A minibinder against an Aspergillus jacalin-type lectin

The target is a jacalin-type lectin domain-containing protein from Aspergillus, and the sequence used may be just one domain of it. The site consists mostly of loops, with a small stretch of strand.

Target sequence: MPIRIPQYADIHTPSAPTSRTETYGRNTGTPFSIYPDHDATTVKTLEIWEGRASGDSAGLWVIKGLRITWFNDQRKQLYNHPQDGDQLKILTFATNETMTECSIRAAWRVDRIEIVTSRGQHLVAGGEGGTPYRNVARGSLVGYTGSAGWEVDNISVLYR

Starting binder, 80 residues: EADLKLYEDALRNVKAMTSRQADEMMARVQGDAHESLTRSDRAEVRRRSGEKSARSGGPGERQMMANYIQAAIEVAREKQ

Modelled complex:
């Protein structure tokens, strides 16, 4: 547990509240949380594995896993079922670069994550299944919560 | 407003659908719920769906889909 010694700037600087979207995807799987241990940091590098769904979802291209490195260099990952053919998509935020658009496709799982940044970067991972939820978040990406089995079953976006 | 006819048709047919049909049907049902129910009501649908699946003691995927659709019907009817 960090020990904070109060300083004038810390006392008078409001914490940016972290927002959380509603949850997209089916209500199953093992809960996961990928967010920093310290509230003052945001995502530097987002890595997303995408690939073929398993089970009754045969043929869909979906989200398989996530890895995040924050600006404080902490790193966390969820990638339960690596398979041959999975692809990795990567988005690295510059300092002060934000999401201007953040969209999720999901129904019975998380099918797709799409992010457009303030510098014009465009991350697209996953496929065309599910239903689109557009513009669910904007600002600085903090992390994700959700539930997963072999794939990511549901997800909420944490942002500031 | 929730498309109860869509939900009722989906519930009737979900266990006989192919995997692709079921995936497309769930996208339509969950998409309609997103457009027609409040965030609070959608959260209640998720809660009831989970409760129904827990009572079933490890239901198969099609029964989990049915449980979601039934929860959506219940919440939509109560909020009319």
């Amino acid at each position: 547990m960090p020990i904070r010694i109060p300083q004038y700037a810390d006392i008078h600087t409001p914490s940016a509240p972290t927002s959380r979207t509603e949850t997209y995807g089916r209500n199953t799987g093992t809960p996961f949380s990928i967010y920093p241990d310290h509230d003052a940091t945001t995502v530097k590098t987002l890595e997303i594995w995408e690939g073929r769904a398993s089970g009754d979802s045969a043929g869909l291209w979906v989200i398989k896993g996530l890895r995040i490195t924050w600006f404080n260099d902490q790193r966390k990952q969820l990638y339960n079922h690596p398979q041959d053919g999975d692809q990795l998509k990567i988005l690295t935020f510059a300092t002060n670069e934000t999401m201007t658009e953040c969209s999720i496709r999901a129904a019975w799982r998380v099918d797709r994550i799409e992010i457009v940044t303030s510098r014009g970067q465009h991350l697209v991972a996953g496929g065309e299944g599910g239903t689109p939820y557009r513009n669910v978040a904007r600002g600085s990406l903090v992390g994700y919560t959700g539930s997963a089995g072999w794939e990511v079953d549901n997800i909420s976006v944490l942002y500031r | 407003e929730a498309d109860l006819k869509l939900y009722e048709d989906a519930l009737r047919n979900v266990k006989a659908m192919t995997s692709r049909q079921a995936d497309e049907m769930m996208a339509r049902v969950q998409g309609d719920a997103h457009e027609s129910l409040t965030r609070s009501d959608r959260a209640e649908v998720r809660r009831r769906s989970g409760e129904k699946s827990a009572r079933s003691g490890g239901p198969g995927e099609r029964q989990m889909m049915a449980n979601y659709i039934q929860a959506a019907i219940e919440v939509a009817r109560e909020k009319q």

At the start, binder helix 2 lies along target Asp56, Ala107, Trp108, Gly130 and Tyr133. Helix 3 meets the target loop from Arg20 to Asn27, and helix 4 gathers around target Trp108. All structures and changes in binding here come from computation, not experiment. Mutations are always in the binder, and each mutant is compared with the baseline, the best design up to that point.

Ser19→Pro/Gln30→Met outperforms the starting design in silico and becomes the baseline. Both positions are in helix 2. Pro19 still touches target Asp56 but lacks serine's hydrogen bond to its backbone. Met30 likewise gives up a hydrogen bond to target Ala107, and rests against both Ala107 and Trp108. A flexible, nonpolar side chain plausibly suits this patch, though either mutation could be responsible.

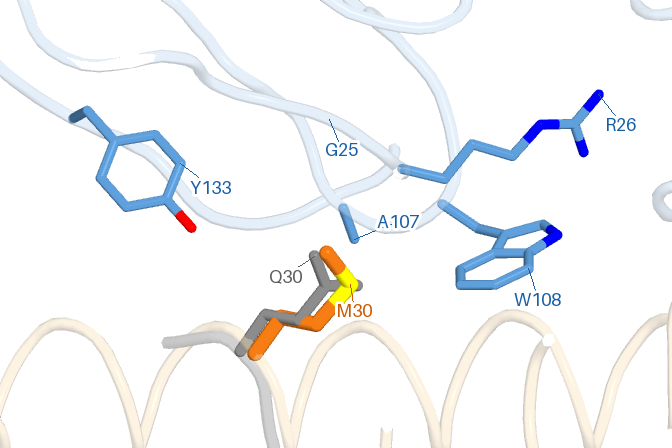
Gln30→Met near target Ala107 and Trp108, with the old side chain gray, the new one orange and target residues blue. Here and below, any dashes link polar atoms that lie close in one sampled model; the description keeps to bonds found in a majority of the models.

Ser49→Ala/Met64→Glu/Tyr68→Phe underperforms in silico. In helix 4, Glu64 forms a salt bridge with target Arg26 and stays against Trp108, but loses methionine's contact with Thr28. Phe68 packs against target Trp108, which tyrosine only grazed, and Ala49 in helix 3 brushes target Asn27. These contacts do not clearly explain the setback.

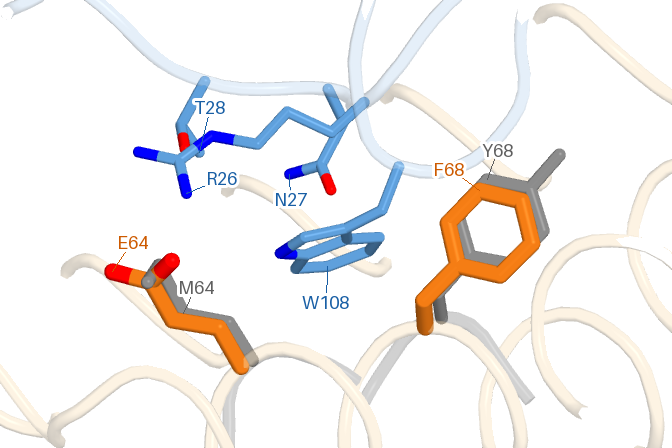
Met64→Glu/Tyr68→Phe with target Arg26, Asn27, Thr28 and Trp108.

Arg55→Ala/Met64→Glu/Tyr68→Phe outperforms the baseline in silico, and all three mutations carry forward. Position 55, in helix 3, has no steady target contact before or after. This time Glu64 hydrogen-bonds to target Thr28 while lying against both Thr28 and Trp108, and Phe68 again meets Trp108. The same helix 4 pair has now given opposite results, so the accompanying mutation seems to matter.

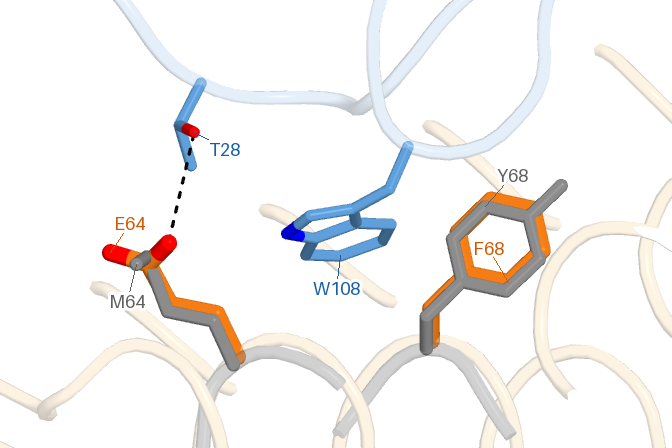
Met64→Glu/Tyr68→Phe with target Thr28 and Trp108.

Ala16→Ser/Ser49→Ala underperforms by a wide margin in silico. Position 16, in helix 1, stays clear of the target, and position 49 loses only a faint touch on target Asn27. Elsewhere, binder Arg39 and Arg46 lose hydrogen bonds to target Arg20 and Asn27 respectively, and binder Asp23 comes near the like charge of target Asp111. The effect is probably indirect.

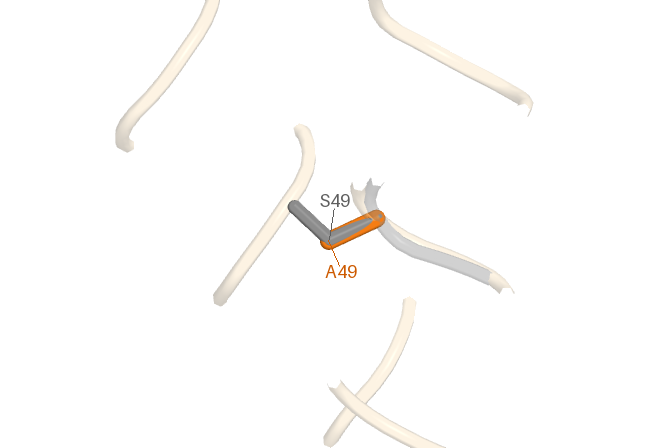
Ser49→Ala, with the old binder overlaid on the new pose and no target residue near enough to draw.

With Arg39→Tyr/Arg46→Gln, both in helix 3, the design underperforms in silico. Tyr39 loses the hydrogen bond to the backbone of target Arg20 and hardly reaches Glu22. Gln46 bonds to the backbone of target Gly25 and Asn27 but no longer reaches Thr23. Arginine's length and multiple hydrogen-bond donors probably suit this exposed loop backbone better.

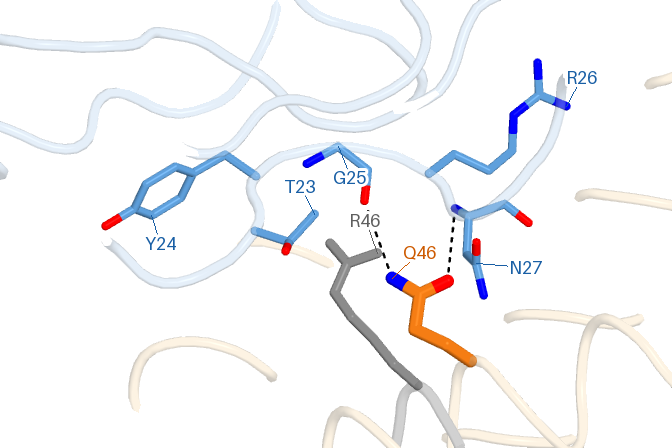
Arg46→Gln beside the target loop from Thr23 to Asn27.

Arg42→Thr/Arg46→Glu underperforms severely in silico, and no reliable bound arrangement emerges. In the baseline, Arg42 of helix 3 forms a salt bridge with target Glu22, which threonine cannot do. Glutamate at 46 cannot donate hydrogen bonds to backbone carbonyls, and may also be repelled by that acidic target residue.

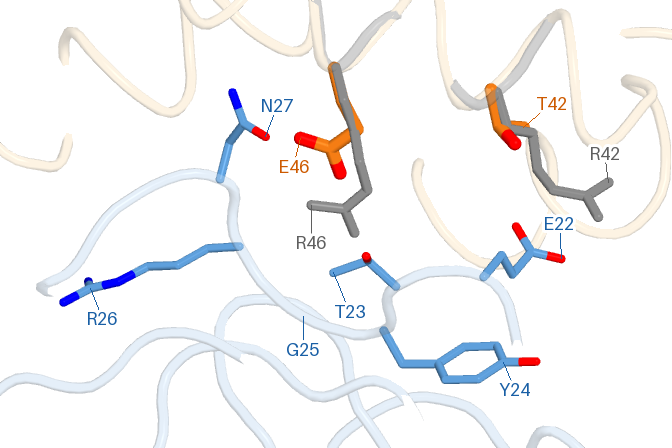
Arg42→Thr/Arg46→Glu overlaid on the baseline pose, beside target Glu22 through Asn27.

Asp23→Met/Glu64→Lys/Phe68→Tyr also heavily underperforms in silico, leaving the binder's placement uncertain. Baseline Asp23, in helix 2, touches target Leu60 and pairs with Arg109. Methionine removes that charge, lysine reverses the charge beside target Thr28 and Trp108, and tyrosine restores a hydroxyl at 68. Their effects cannot be separated.

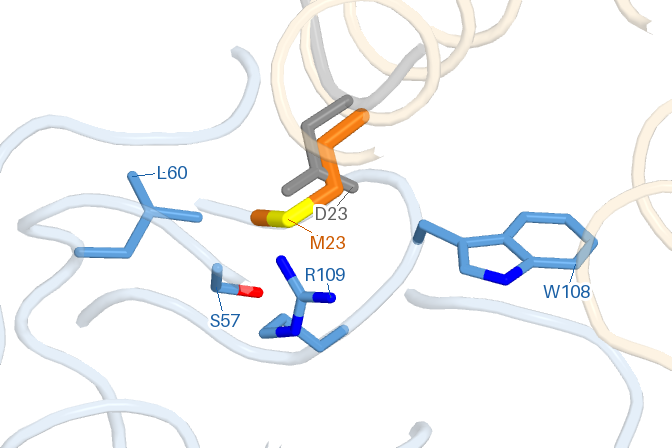
Asp23→Met overlaid on the baseline pose, with target Ser57, Leu60, Trp108 and Arg109.

For Pro19→Thr/Glu64→Tyr, the result in silico is marked underperformance, with no dependable pose. Pro19 had rested on target Asp56, and Glu64 had hydrogen-bonded to target Thr28. A bulky ring may fit poorly between target Thr28 and Trp108, or losing proline may alter helix 2.

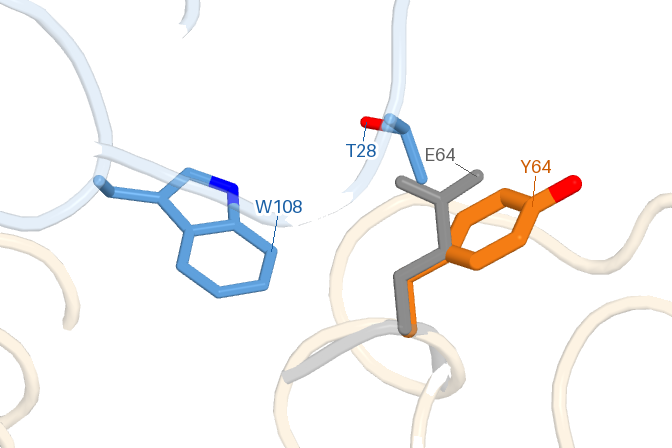
Glu64→Tyr overlaid on the baseline pose, with target Thr28 and Trp108.

Asp23→Glu/Met26→Phe/Arg46→Pro/Glu61→Met greatly underperforms in silico and cannot be placed with confidence. Proline removes the Arg46 hydrogen bonds and is likely to distort helix 3. Met61 cannot reproduce glutamate's salt bridge to target Arg26 or its hydrogen bond to Trp108. Phe26 adds bulk where methionine met target Trp108, and Glu23 lengthens the partner of target Arg109.

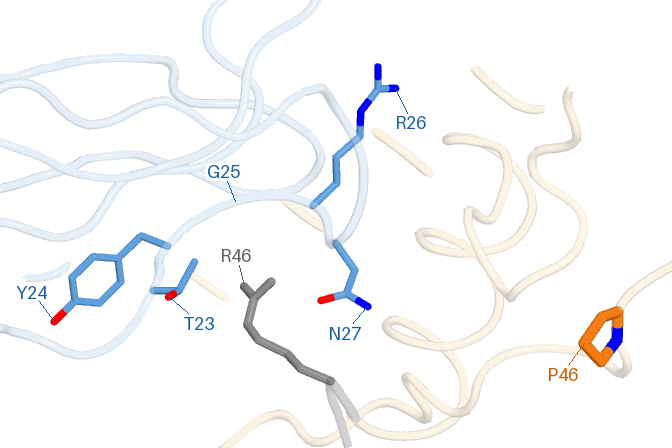
Arg46→Pro overlaid on the baseline pose, beside target Thr23 through Asn27.

Arg20→Lys/Arg42→Asp underperforms sharply in silico, again without a trustworthy pose. Binder Arg20, in helix 2, had no lasting target contact, and lysine keeps its charge. The likelier cause is Asp42, which puts a negative charge where arginine paired with target Glu22.

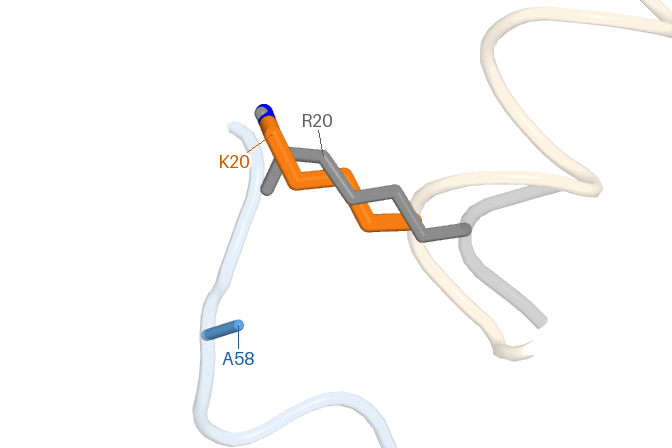
Binder Arg20→Lys near target Ala58.

Gly31→Leu/Arg39→Glu/Arg46→Ser underperforms in silico, and the binder shifts on the target. Leu31 in helix 2 gains packing against target Thr131, but Glu39 loses hold of the target and Ser46 retains only contact with Asn27. The Arg42 salt bridge and the contact between binder His34 and target Tyr133 also disappear. The added nonpolar contact apparently cannot make up for these losses.

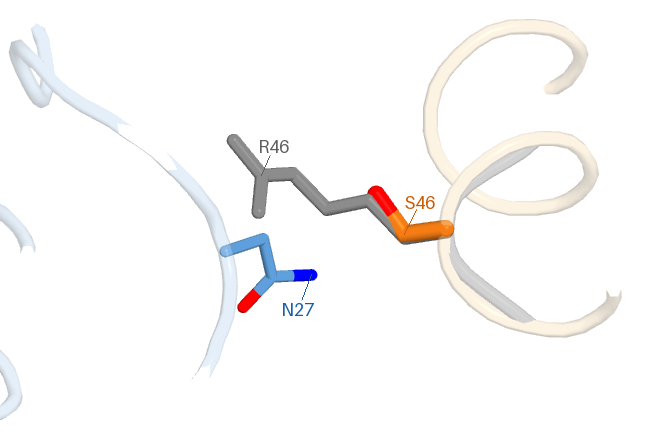
Arg46→Ser near target Asn27, with the old binder overlaid on the new pose.

Ser40→Glu/Ser49→Ala/Ser56→Gln/Ala72→Thr outperforms in silico and becomes the baseline. Glu40 and Gln56 in helix 3 and Thr72 in helix 4 make no steady target contact, and Ala49 only skims target Asn27. However, binder Arg46 gains a hydrogen bond to the backbone of target Arg26, and Phe68 now also meets Asn27. Replacing serines with better helix formers may steady helix 3. Ala49, present in two earlier setbacks, is evidently tolerated in this combination.

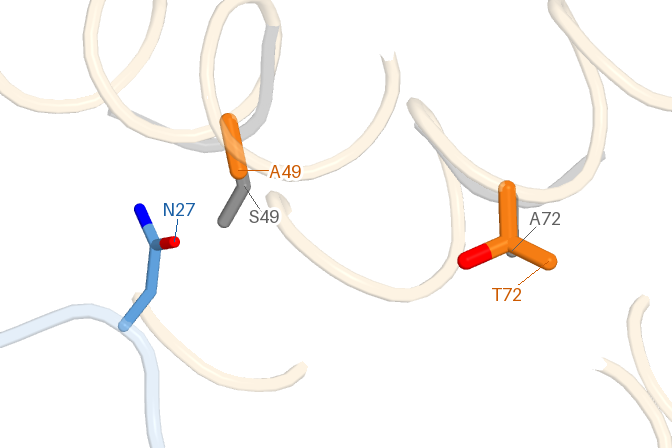
Ser49→Ala/Ala72→Thr with target Asn27.

In silico, Met26→Ile/Arg39→Tyr/Glu64→Asp substantially underperforms. Ile26 and Asp64 still meet target Trp108, but the shorter aspartate misses Thr28. Tyr39 lies against target Glu22 without arginine's hydrogen bond to Arg20. The recently gained contacts of binder Arg46 and Phe68 vanish too, suggesting that several small losses add up.

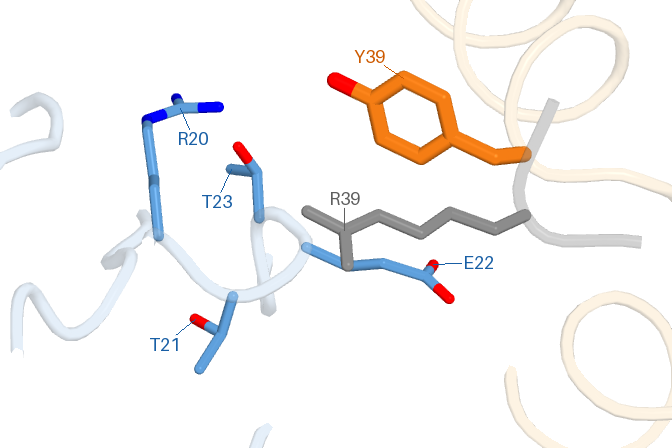
Arg39→Tyr beside target Arg20, Thr21, Glu22 and Thr23.

Pro19→Ser/Ala49→Arg/Glu64→Gln/Phe68→Val strongly underperforms in silico, with no well-defined complex. Valine lacks the ring that lay against target Asn27 and Trp108, and Gln64 removes a charge beside Thr28. Arg49 may crowd target Asn27, while position 19 has no steady contact to lose in this baseline.

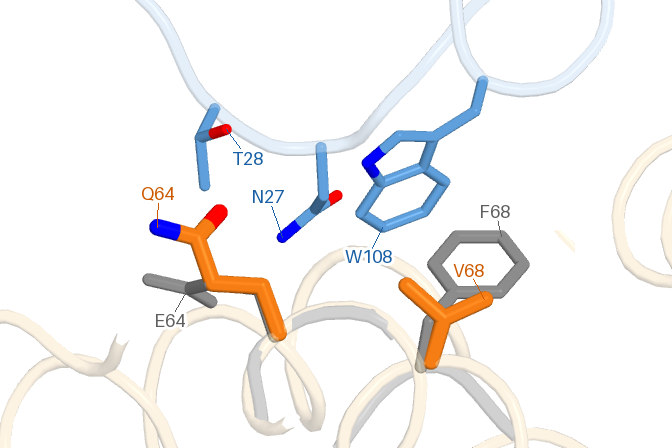
Glu64→Gln/Phe68→Val overlaid on the baseline pose, with target Asn27, Thr28 and Trp108.

His34→Ser/Arg42→Gln/Glu64→Lys underperforms badly in silico, and the pose moves. Ser34 loses histidine's contact with target Tyr133, Gln42 loses the salt bridge to Glu22, and Lys64 leaves Thr28 and scarcely reaches Trp108. Binder Arg39 also lets go of the target. Contacts thin out on all three interface helices, which probably explains the size of the drop.

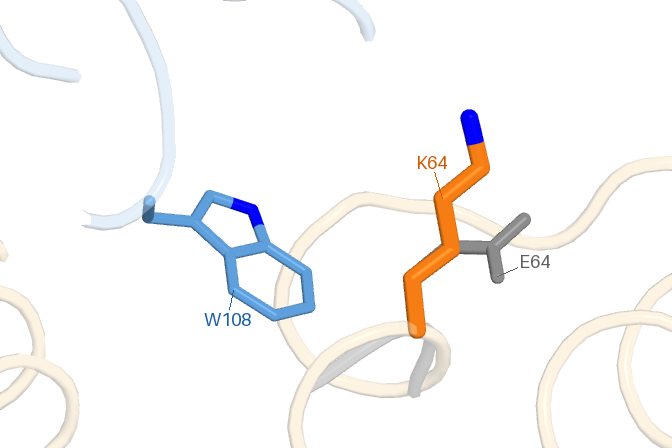
Glu64→Lys near target Trp108, with the old binder overlaid on the new pose.

The mutant Lys15→Phe/Glu61→Tyr/Glu64→Asp/Phe68→Tyr underperforms in silico. Position 15, in helix 1, remains off the interface, and Tyr68 keeps phenylalanine's contacts. Tyr61 stays against target Trp108 but exchanges its hydrogen bond there for one to Arg109. Asp64 again falls short of target Thr28, consistent with a need for glutamate's reach.

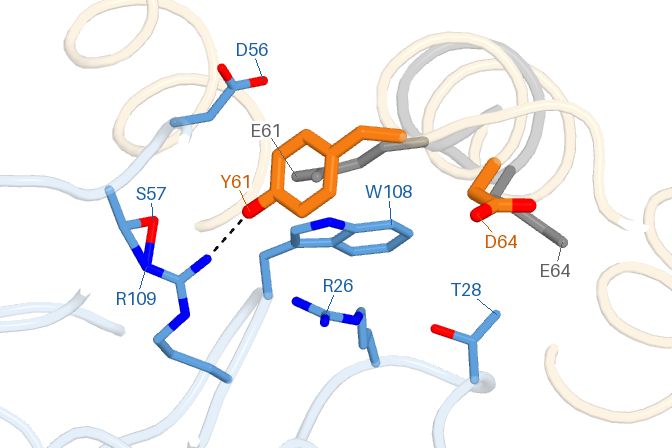
Glu61→Tyr/Glu64→Asp with target Arg26, Thr28, Trp108 and Arg109.

Pro19→Gly/Asp23→Asn/Ala27→Trp/Glu61→Gln underperforms by a large margin in silico. Trp27, in helix 2, expands alanine's contact with target Gly130 to include Ala107, Gly129 and Thr131, and adds hydrogen bonds. However, Asn23 trades the salt bridge with target Arg109 for a hydrogen bond to Ser57, and Gln61 loses its hydrogen bond to Trp108. Gly19 grazes target Asp56 and may loosen the helix. The broader contact seemingly cannot offset these changes.

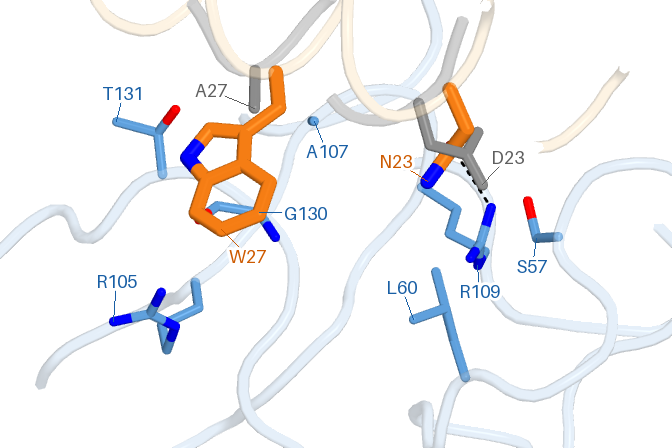
Asp23→Asn/Ala27→Trp with target Ser57, Ala107, Arg109, Gly130 and Thr131.

The best design overall carries Ser19→Pro/Gln30→Met/Ser40→Glu/Ser49→Ala/Arg55→Ala/Ser56→Gln/Met64→Glu/Tyr68→Phe/Ala72→Thr. It far outperforms the start in silico, and its interface is predicted with confidence.

Final sequence: EADLKLYEDALRNVKAMTPRQADEMMARVMGDAHESLTREDRAEVRRRAGEKSAAQGGPGERQEMANFIQATIEVAREKQ

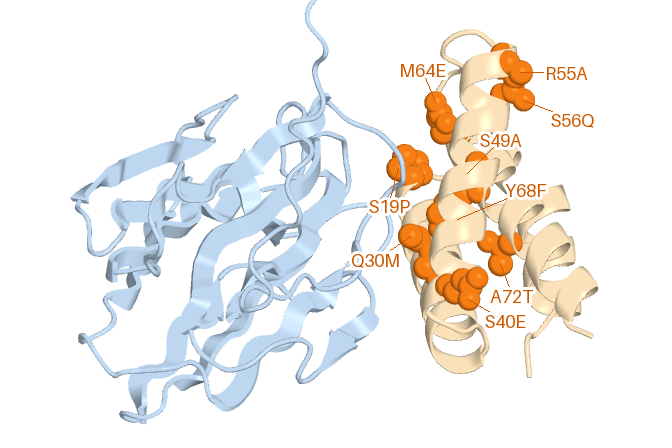
The final complex, with the target pale blue, the binder pale orange and side chains that differ from the start as orange spheres.

The predictions favor three binder arginines along the target's Arg20 to Asn27 loop: Arg39 and Arg46 to hydrogen-bond with its backbone, and Arg42 to pair with Glu22. Around target Trp108, they favor nonpolar packing from binder Met26, Met65 and Phe68, together with Glu61, which hydrogen-bonds to the tryptophan, and Glu64, long enough to reach target Thr28. Helix 2 completes the interface with an acidic Asp23 against target Arg109, a small Ala27 on Gly130, Met30 on Ala107 and His34 on Tyr133.

Every mutation was tested alongside others, so these preferences are inferences. The predictions argue against replacing the three arginines, removing the negative charges at binder positions 23, 61 and 64, shortening Glu64, or adding bulky contacts at the expense of existing polar ones. Positions off the interface also appear able to help or harm, and are best judged by whether these contacts survive.